# Shaping a minibinder for HrsA

The target is the heat-responsive suppressor HrsA from Spirochaetota.

Target sequence, possibly a single domain: MPVLCDFIGQDGFLLHPGFGDARSLFASMLPALGSKCRTEDHEKLLDGLLSREELSSTAIGHECAVPHIHSDLVSETGIVIAVLDRSLDFGEELPVRIVCLLAGPVGETNQHLQLLSRVCQFLYDDEFRARMIACTTVDELRDLVQKRDAR

Starting minibinder: MISRDEEERIRFKIRIFKFLFREIKIELGEKGISEEQEKFLRYLFKYFKKSVKKSKNEKEFDKKVEEVFDLIDFFLDNEDNFTAAFEILKRR

The predicted pose of the binder on its target:
């Protein structure tokens, strides 16, 4: 099984980022992909993420969403995790405070699914979600995820 | 007896699995899956549904679905070795 933190860059943990809506939140998360997606491609990737979301919502309840995409704009799989200080209106009935964004190259199906499964295993745990929301620093959030990964 | 809070937590956990099964089906359907892979996923989904119906409380539910996560992980790790997981699942 892949270790989740191997796919999260140094700046891939965002605590209480500013946002106005889902688009602005995702836009604030994409720079954390670093060299995995060129800055000039961010707008196209963002359009793709929102289009993917419209086809099939990734809001899964208990304030979690897992936006994800395969794109030829992405050179290798990257994960960005954000914990919000207020609810994002992701759709009428599913407010969101934990966002695990997954972007990967076209054709990496098994890796993509393995990472989605791993994220689901983390978010399945009520105590883990509560600890994520309670974090007050990025280092605290990173440590929490790293320790869960080692289990 | 299941409390209201416990019932809500179980519903969320069911939603996570439905999300994961949906994504697996979409991704592998686009790639093209073998007849054996399709059979395994059908048995695994059936086992999950059975686990939901048979569970009397959250602790019992969590124990059963822990096995489902393990079988999904095994399936994704071992395309050529899923026959062993098949045999384990069939005995349940």
């Amino acid at each position: 099984m892949p270790v989740l933190c191997d796919f999260i860059g140094q700046d891939g943990f965002l605590l209480h980022p500013g946002f106005g809506d889902a688009r602005s939140l995702f836009a604030s998360m994409l720079p954390a992909l670093g060299s995995k997606c060129r800055t000039e491609d961010h707008e196209k990737l963002l359009d793709g993420l929102l289009s993917r979301e419209e086809l099939s919502s990734t809001a899964i309840g208990h304030e979690c969403a897992v936006p994800h995409i395969h794109s030829d704009l992405v050179s290798e799989t990257g994960i960005v995790i954000a914990v919000l200080d207020r609810s994002l209106d992701f759709g009428e009935e599913l407010p969101v405070r934990i966002v695990c964004l997954l972007a990967g190259p076209v054709g990496e199906t098994n890796q993509h699914l393995q990472l989605l499964s791993r994220v689901c295993q983390f978010l399945y745990d009520d105590e883990f979600r509560a600890r994520m929301i309670a974090c007050t620093t990025v280092d605290e959030l990173r440590d929490l995820v790293q320790k869960r990964d080692a289990r | 007896m299941i409390s209201r809070d416990e019932e809500e937590r179980i519903r969320f956990k069911i939603r996570i699995f439905k999300f994961l099964f949906r994504e697996i089906k979409i991704e592998l359907g686009e790639k093209g899956i073998s007849e054996e892979q399709e059979k395994f996923l059908r048995y695994l989904f059936k086992y999950f549904k059975k686990s939901v119906k048979k569970s009397k409380n959250e602790k019992e539910f969590d124990k059963k679905v822990e096995e489902v996560f393990d079988l999904i992980d095994f399936f994704l790790d071992n395309e050529d070795n899923f026959t062993a997981a098949f045999e384990i699942l069939k005995r349940r």

Every structure and binding effect described here is computed, and none has been measured.

## 1. What does K13R do?

This candidate is expected to be a weaker binder than the starting design, which remains the incumbent. The binder's Lys13, on helix 1, rests against target Tyr124. Arginine adds a hydrogen bond to that tyrosine and a salt bridge to target Asp126, but binder Phe17 loses touch with Tyr124. The contacts don't clearly explain the decline.

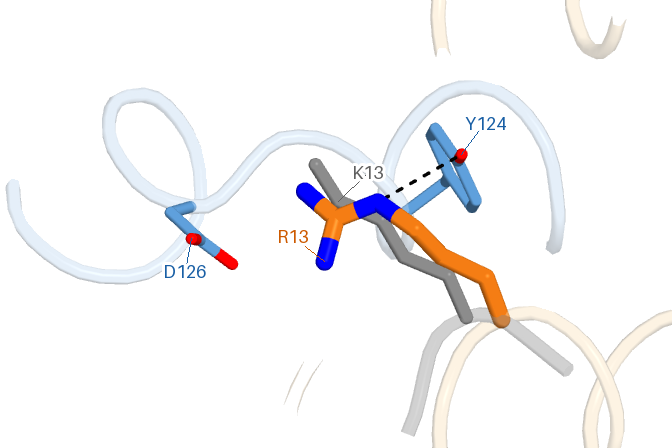
K13R beside target Tyr124 and Asp126, with the old side chain in gray, the new one in orange and target residues in blue. These views use one predicted model apiece and draw its polar contacts as dashes; the discussion ignores those that don't recur across predictions.

## 2. How do I24L, L28E and E58Q fare together?

A much weaker binder is expected, so all three are dropped. On binder helix 1, position 24 still meets target Leu113, but Glu28 gives up that contact and only grazes target Thr109. On helix 3, E58Q removes a negative charge near target Asp126. Lost hydrophobic cover for Leu113 may be to blame, though no mutation is isolated.

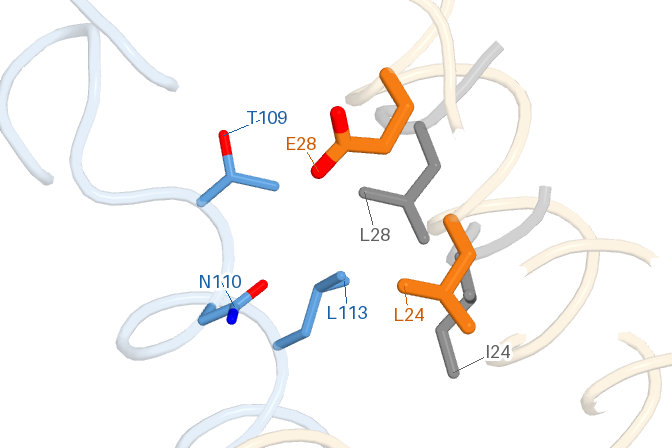
L28E and I24L near target Thr109, Asn110 and Leu113, with the old binder overlaid on the new pose.

## 3. What happens with K13L?

Predicted binding is about the same, and the binder keeps Lys13. Leucine leans on target Tyr124 as lysine does, suggesting that a hydrocarbon surface is enough here and the positive charge is dispensable.

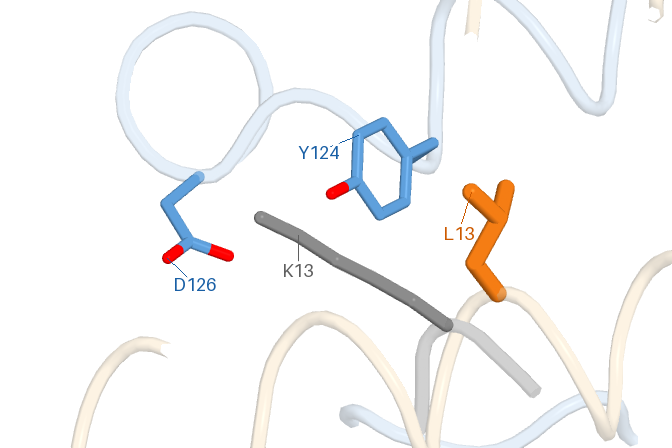
K13L with target Tyr124 and Asp126.

## 4. What comes of F19Y, E27R and L28I?

The trio is expected to be a far weaker binder and is discarded. On binder helix 1, Phe19 sits among target Thr58, Ile60, Val66, His68 and Cys120. Tyrosine adds hydrogen bonds to His68 and the Val66 backbone. Binder Arg27 reverses a charge but retains the hydrogen bond to target His70, while Ile28 still meets target Leu113. These plentiful contacts leave the drop unexplained.

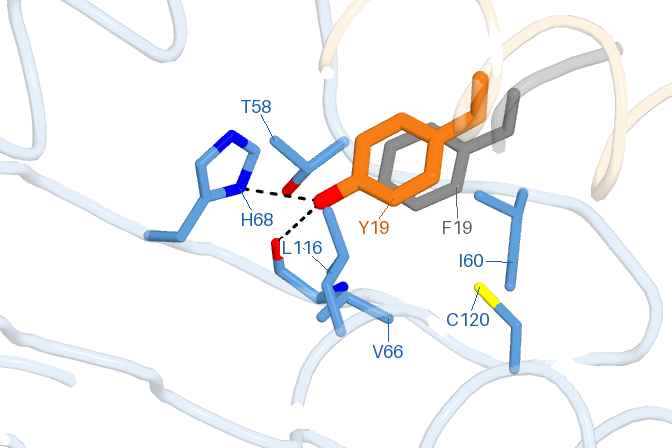
F19Y among target Thr58, Ile60, Val66, His68, Leu116 and Cys120.

## 5. How does F19Q compare?

It is expected to be a weaker binder than the incumbent, so Phe19 stays. Glutamine hydrogen-bonds to the backbone of target Ala59, but of the ring's former partners it keeps only Ile60. A flexible polar side chain probably cannot replace such broad packing.

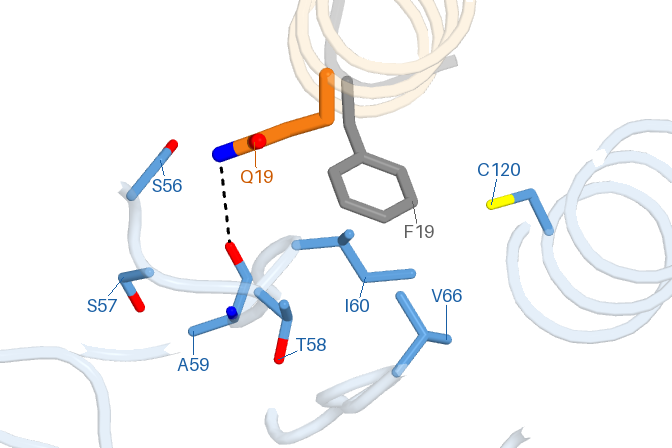
F19Q with target residues including Ala59, Ile60, Val66 and Cys120.

## 6. What is the effect of F69L?

The prediction is a weaker binder, and the mutation is set aside. From binder helix 3, Phe69 spans target Cys120, Gln121 and Tyr124. Leucine reaches only Gln121, so the breadth of the aromatic ring appears to matter.

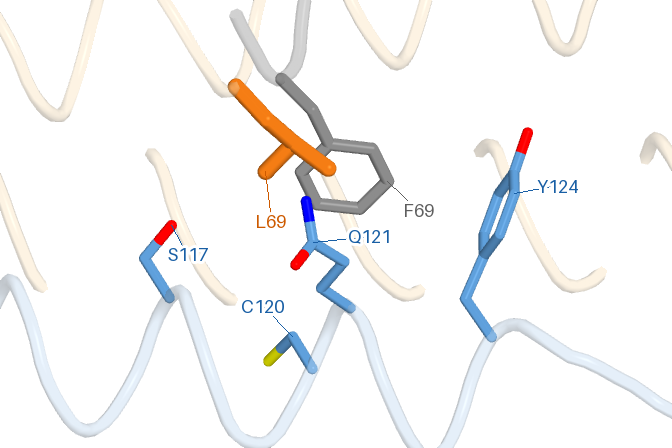
F69L facing target Ser117, Cys120, Gln121 and Tyr124.

## 7. Where does L20W lead?

This candidate is expected to be a much weaker binder, and the incumbent stands. Leu20, on binder helix 1, nestles against target Leu116, Ser117 and Cys120. Tryptophan loses Leu116, and binder Phe69 parts from target Cys120 and Tyr124. The bulky ring may be disturbing the packing around it.

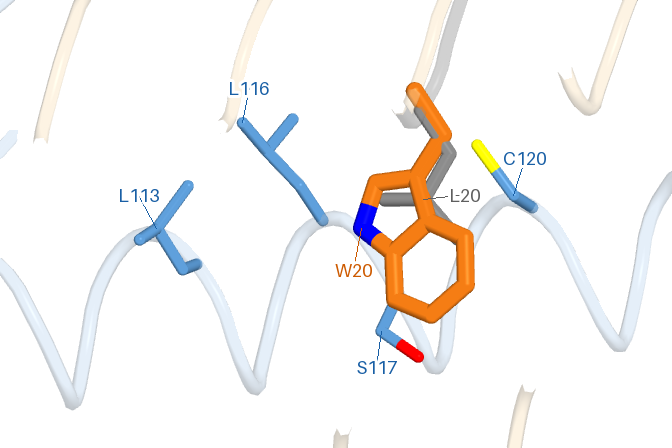
L20W near target Leu113, Leu116, Ser117 and Cys120.

## 8. What if K13R, F19A and E23T are combined?

The expected result is a far weaker binder, so none of these helix 1 mutations is kept. Binder Arg13 again pairs with target Asp126, but Ala19 merely brushes target Ile60. Replacing binder Glu23 removes a salt bridge to target Arg52 and a hydrogen bond to target His68. Both shortened side chains could contribute, as could K13R, which is unfavorable alone.

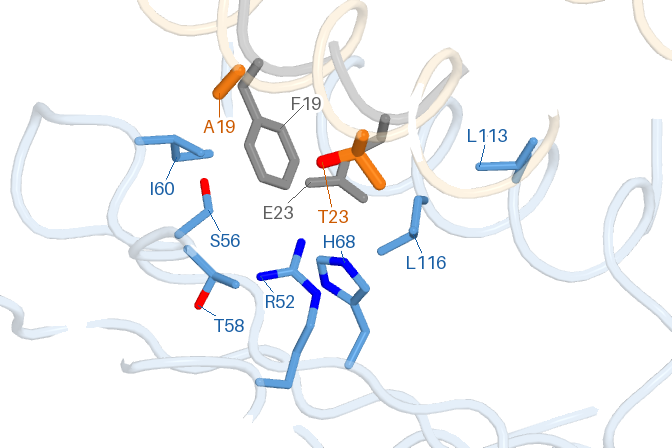
E23T and F19A with target residues including Arg52, Ile60 and His68.

## 9. How does K54E play out?

Binding is expected to stay roughly level, and the binder retains Lys54. This helix 2 position makes no lasting contact with the target as either lysine or glutamate, which probably explains why reversing its charge matters so little.

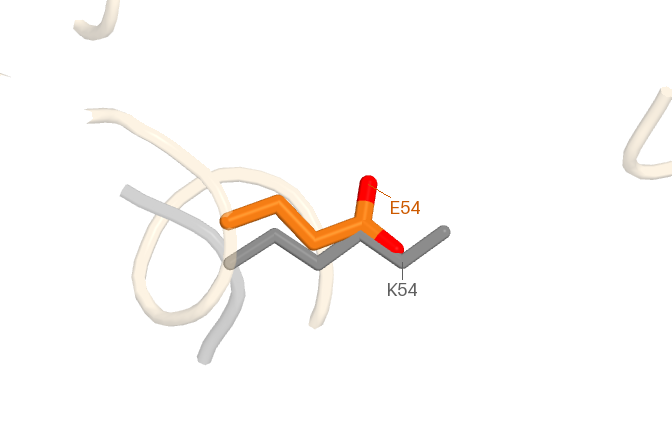
K54E, with no target residue near enough to draw.

## 10. What does D62F change?

It is expected to make a weaker binder and is not adopted. Asp62, on binder helix 3, both touches and hydrogen-bonds to target Tyr124. Phenylalanine stays in contact but cannot form that bond, and binder Phe17 also loses Tyr124. The tyrosine seems to benefit from a polar partner here.

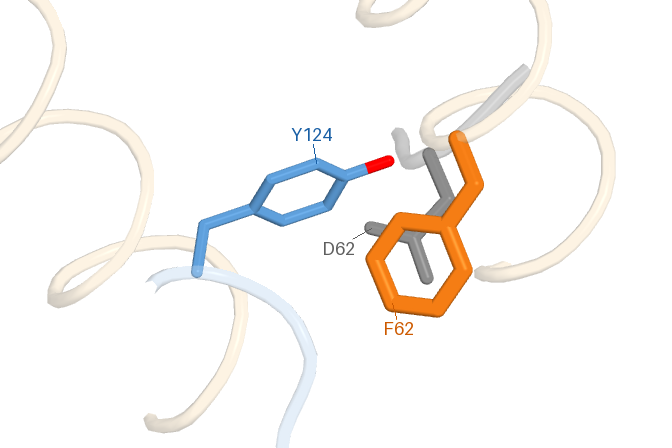
D62F next to target Tyr124.

## 11. How do E8I, F12K and Y43K fare together?

This candidate is expected to be a stronger binder and becomes the incumbent, carrying all three mutations forward. On binder helix 1, Phe12 lies against target His62. Lys12 preserves that contact and adds a hydrogen bond through its own backbone. Binder Ile16 now reaches His62 too, and binder Glu27 settles against target His70.

Binder positions 8 (helix 1) and 43 (helix 2) have no persistent target contact before or after. A closer fit around His62 is plausible, but no single mutation can take the credit.

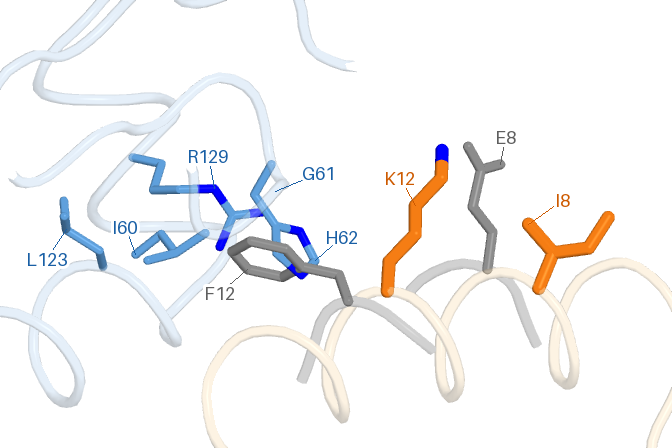
F12K and E8I with target Ile60, Gly61, His62, Leu123 and Arg129.

## 12. What about R22K?

Neither a stronger nor a weaker binder is expected, so Arg22 remains on binder helix 1. The arginine hydrogen-bonds to the backbone of target Ser57 but lies near the positive charge of target Arg52. Lysine bonds to target Ser56 instead, apparently an even trade.

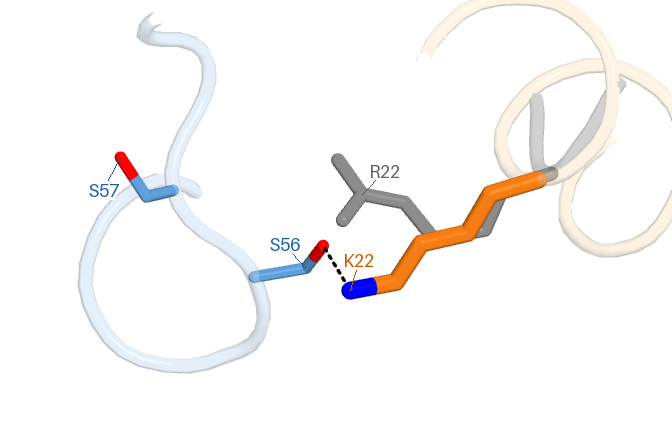
R22K beside target Ser56 and Ser57.

## 13. What does L28I do by itself?

Predicted binding hardly moves, and the binder keeps Leu28. Both hydrophobic side chains contact target Leu113. This suggests that the drop in candidate 4 owes more to F19Y or E27R, although the incumbent has changed since then.

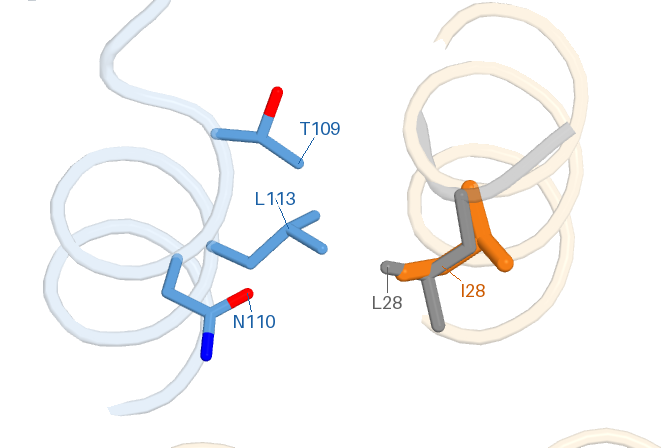
L28I near target Thr109, Asn110 and Leu113.

## 14. What follows from F17I?

A stronger binder is expected, and F17I joins the incumbent. On binder helix 1, isoleucine touches target Tyr124 just as phenylalanine does. Elsewhere, binder Phe19 loses target Val66, and binder Glu27 keeps only its hydrogen bond to target His70 and its contact with Leu113. A smaller side chain may fit more easily beside Tyr124, but the contacts don't account for the gain.

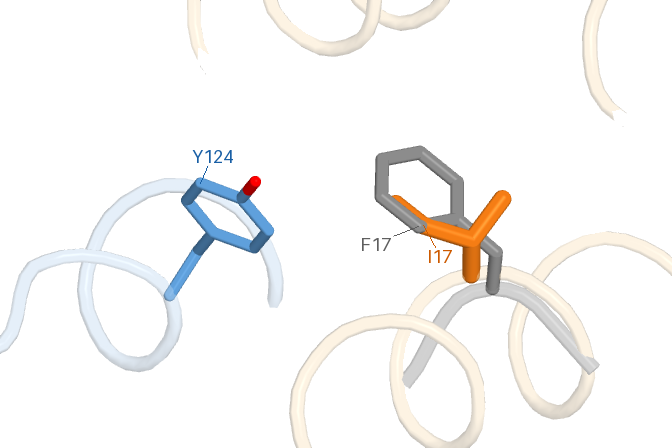
F17I beside target Tyr124.

## 15. How does F45Y compare?

It is expected to bind about as well as the incumbent, which keeps Phe45. Neither ring consistently reaches the target from binder helix 2, so the added hydroxyl presumably has little to offer the interface.

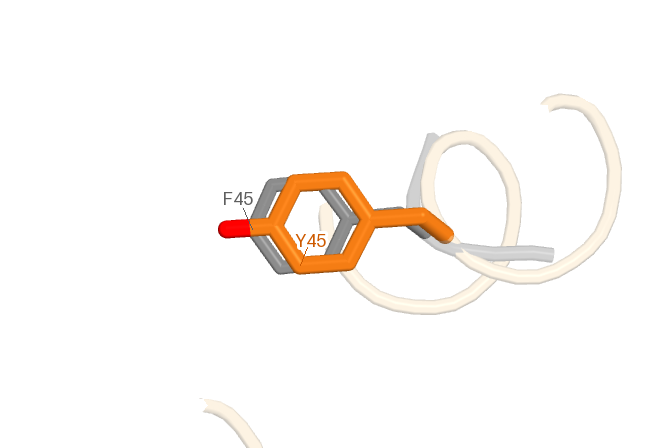
F45Y, with no target residue close enough to show.

## What does HrsA want from a binder?

The best design overall is candidate 14, which carries E8I, F12K, F17I and Y43K. It is expected to be a stronger binder than the starting design, and its interface is modelled with confidence.

Final sequence: MISRDEEIRIRKKIRIIKFLFREIKIELGEKGISEEQEKFLRKLFKYFKKSVKKSKNEKEFDKKVEEVFDLIDFFLDNEDNFTAAFEILKRR

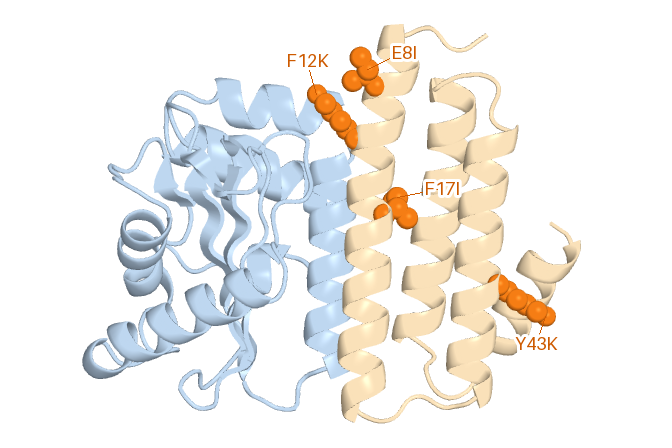
The final complex, with the target in pale blue, the binder in pale orange and the side chains that differ from the start as orange spheres.

The predictions favor a closely fitted hydrophobic core on binder helices 1 and 3. That means phenylalanine at 19 against target Ile60 and His68, leucine at 20 against target Leu116 and Cys120, and a broad ring at 69 spanning target Cys120 and Tyr124. At binder position 17, isoleucine is preferred to phenylalanine, while either leucine or isoleucine at 28 can cover target Leu113.

Around that core, they favor a hydrogen-bonding partner for target Tyr124 at binder position 62. The best design also pairs binder Glu23 with target Arg52 and binder Lys12 with target His62, though the evidence for both comes from combined mutations. Binder position 13 accepts lysine or leucine, 22 accepts arginine or lysine, and the swaps at 45 and 54 make little difference.

The predictions argue against giving the binder glutamine at 19, tryptophan at 20, leucine at 69, phenylalanine at 62 or arginine at 13. They favor preserving the fit of the core, since an extra hydrogen bond or salt bridge does not reliably improve predicted binding.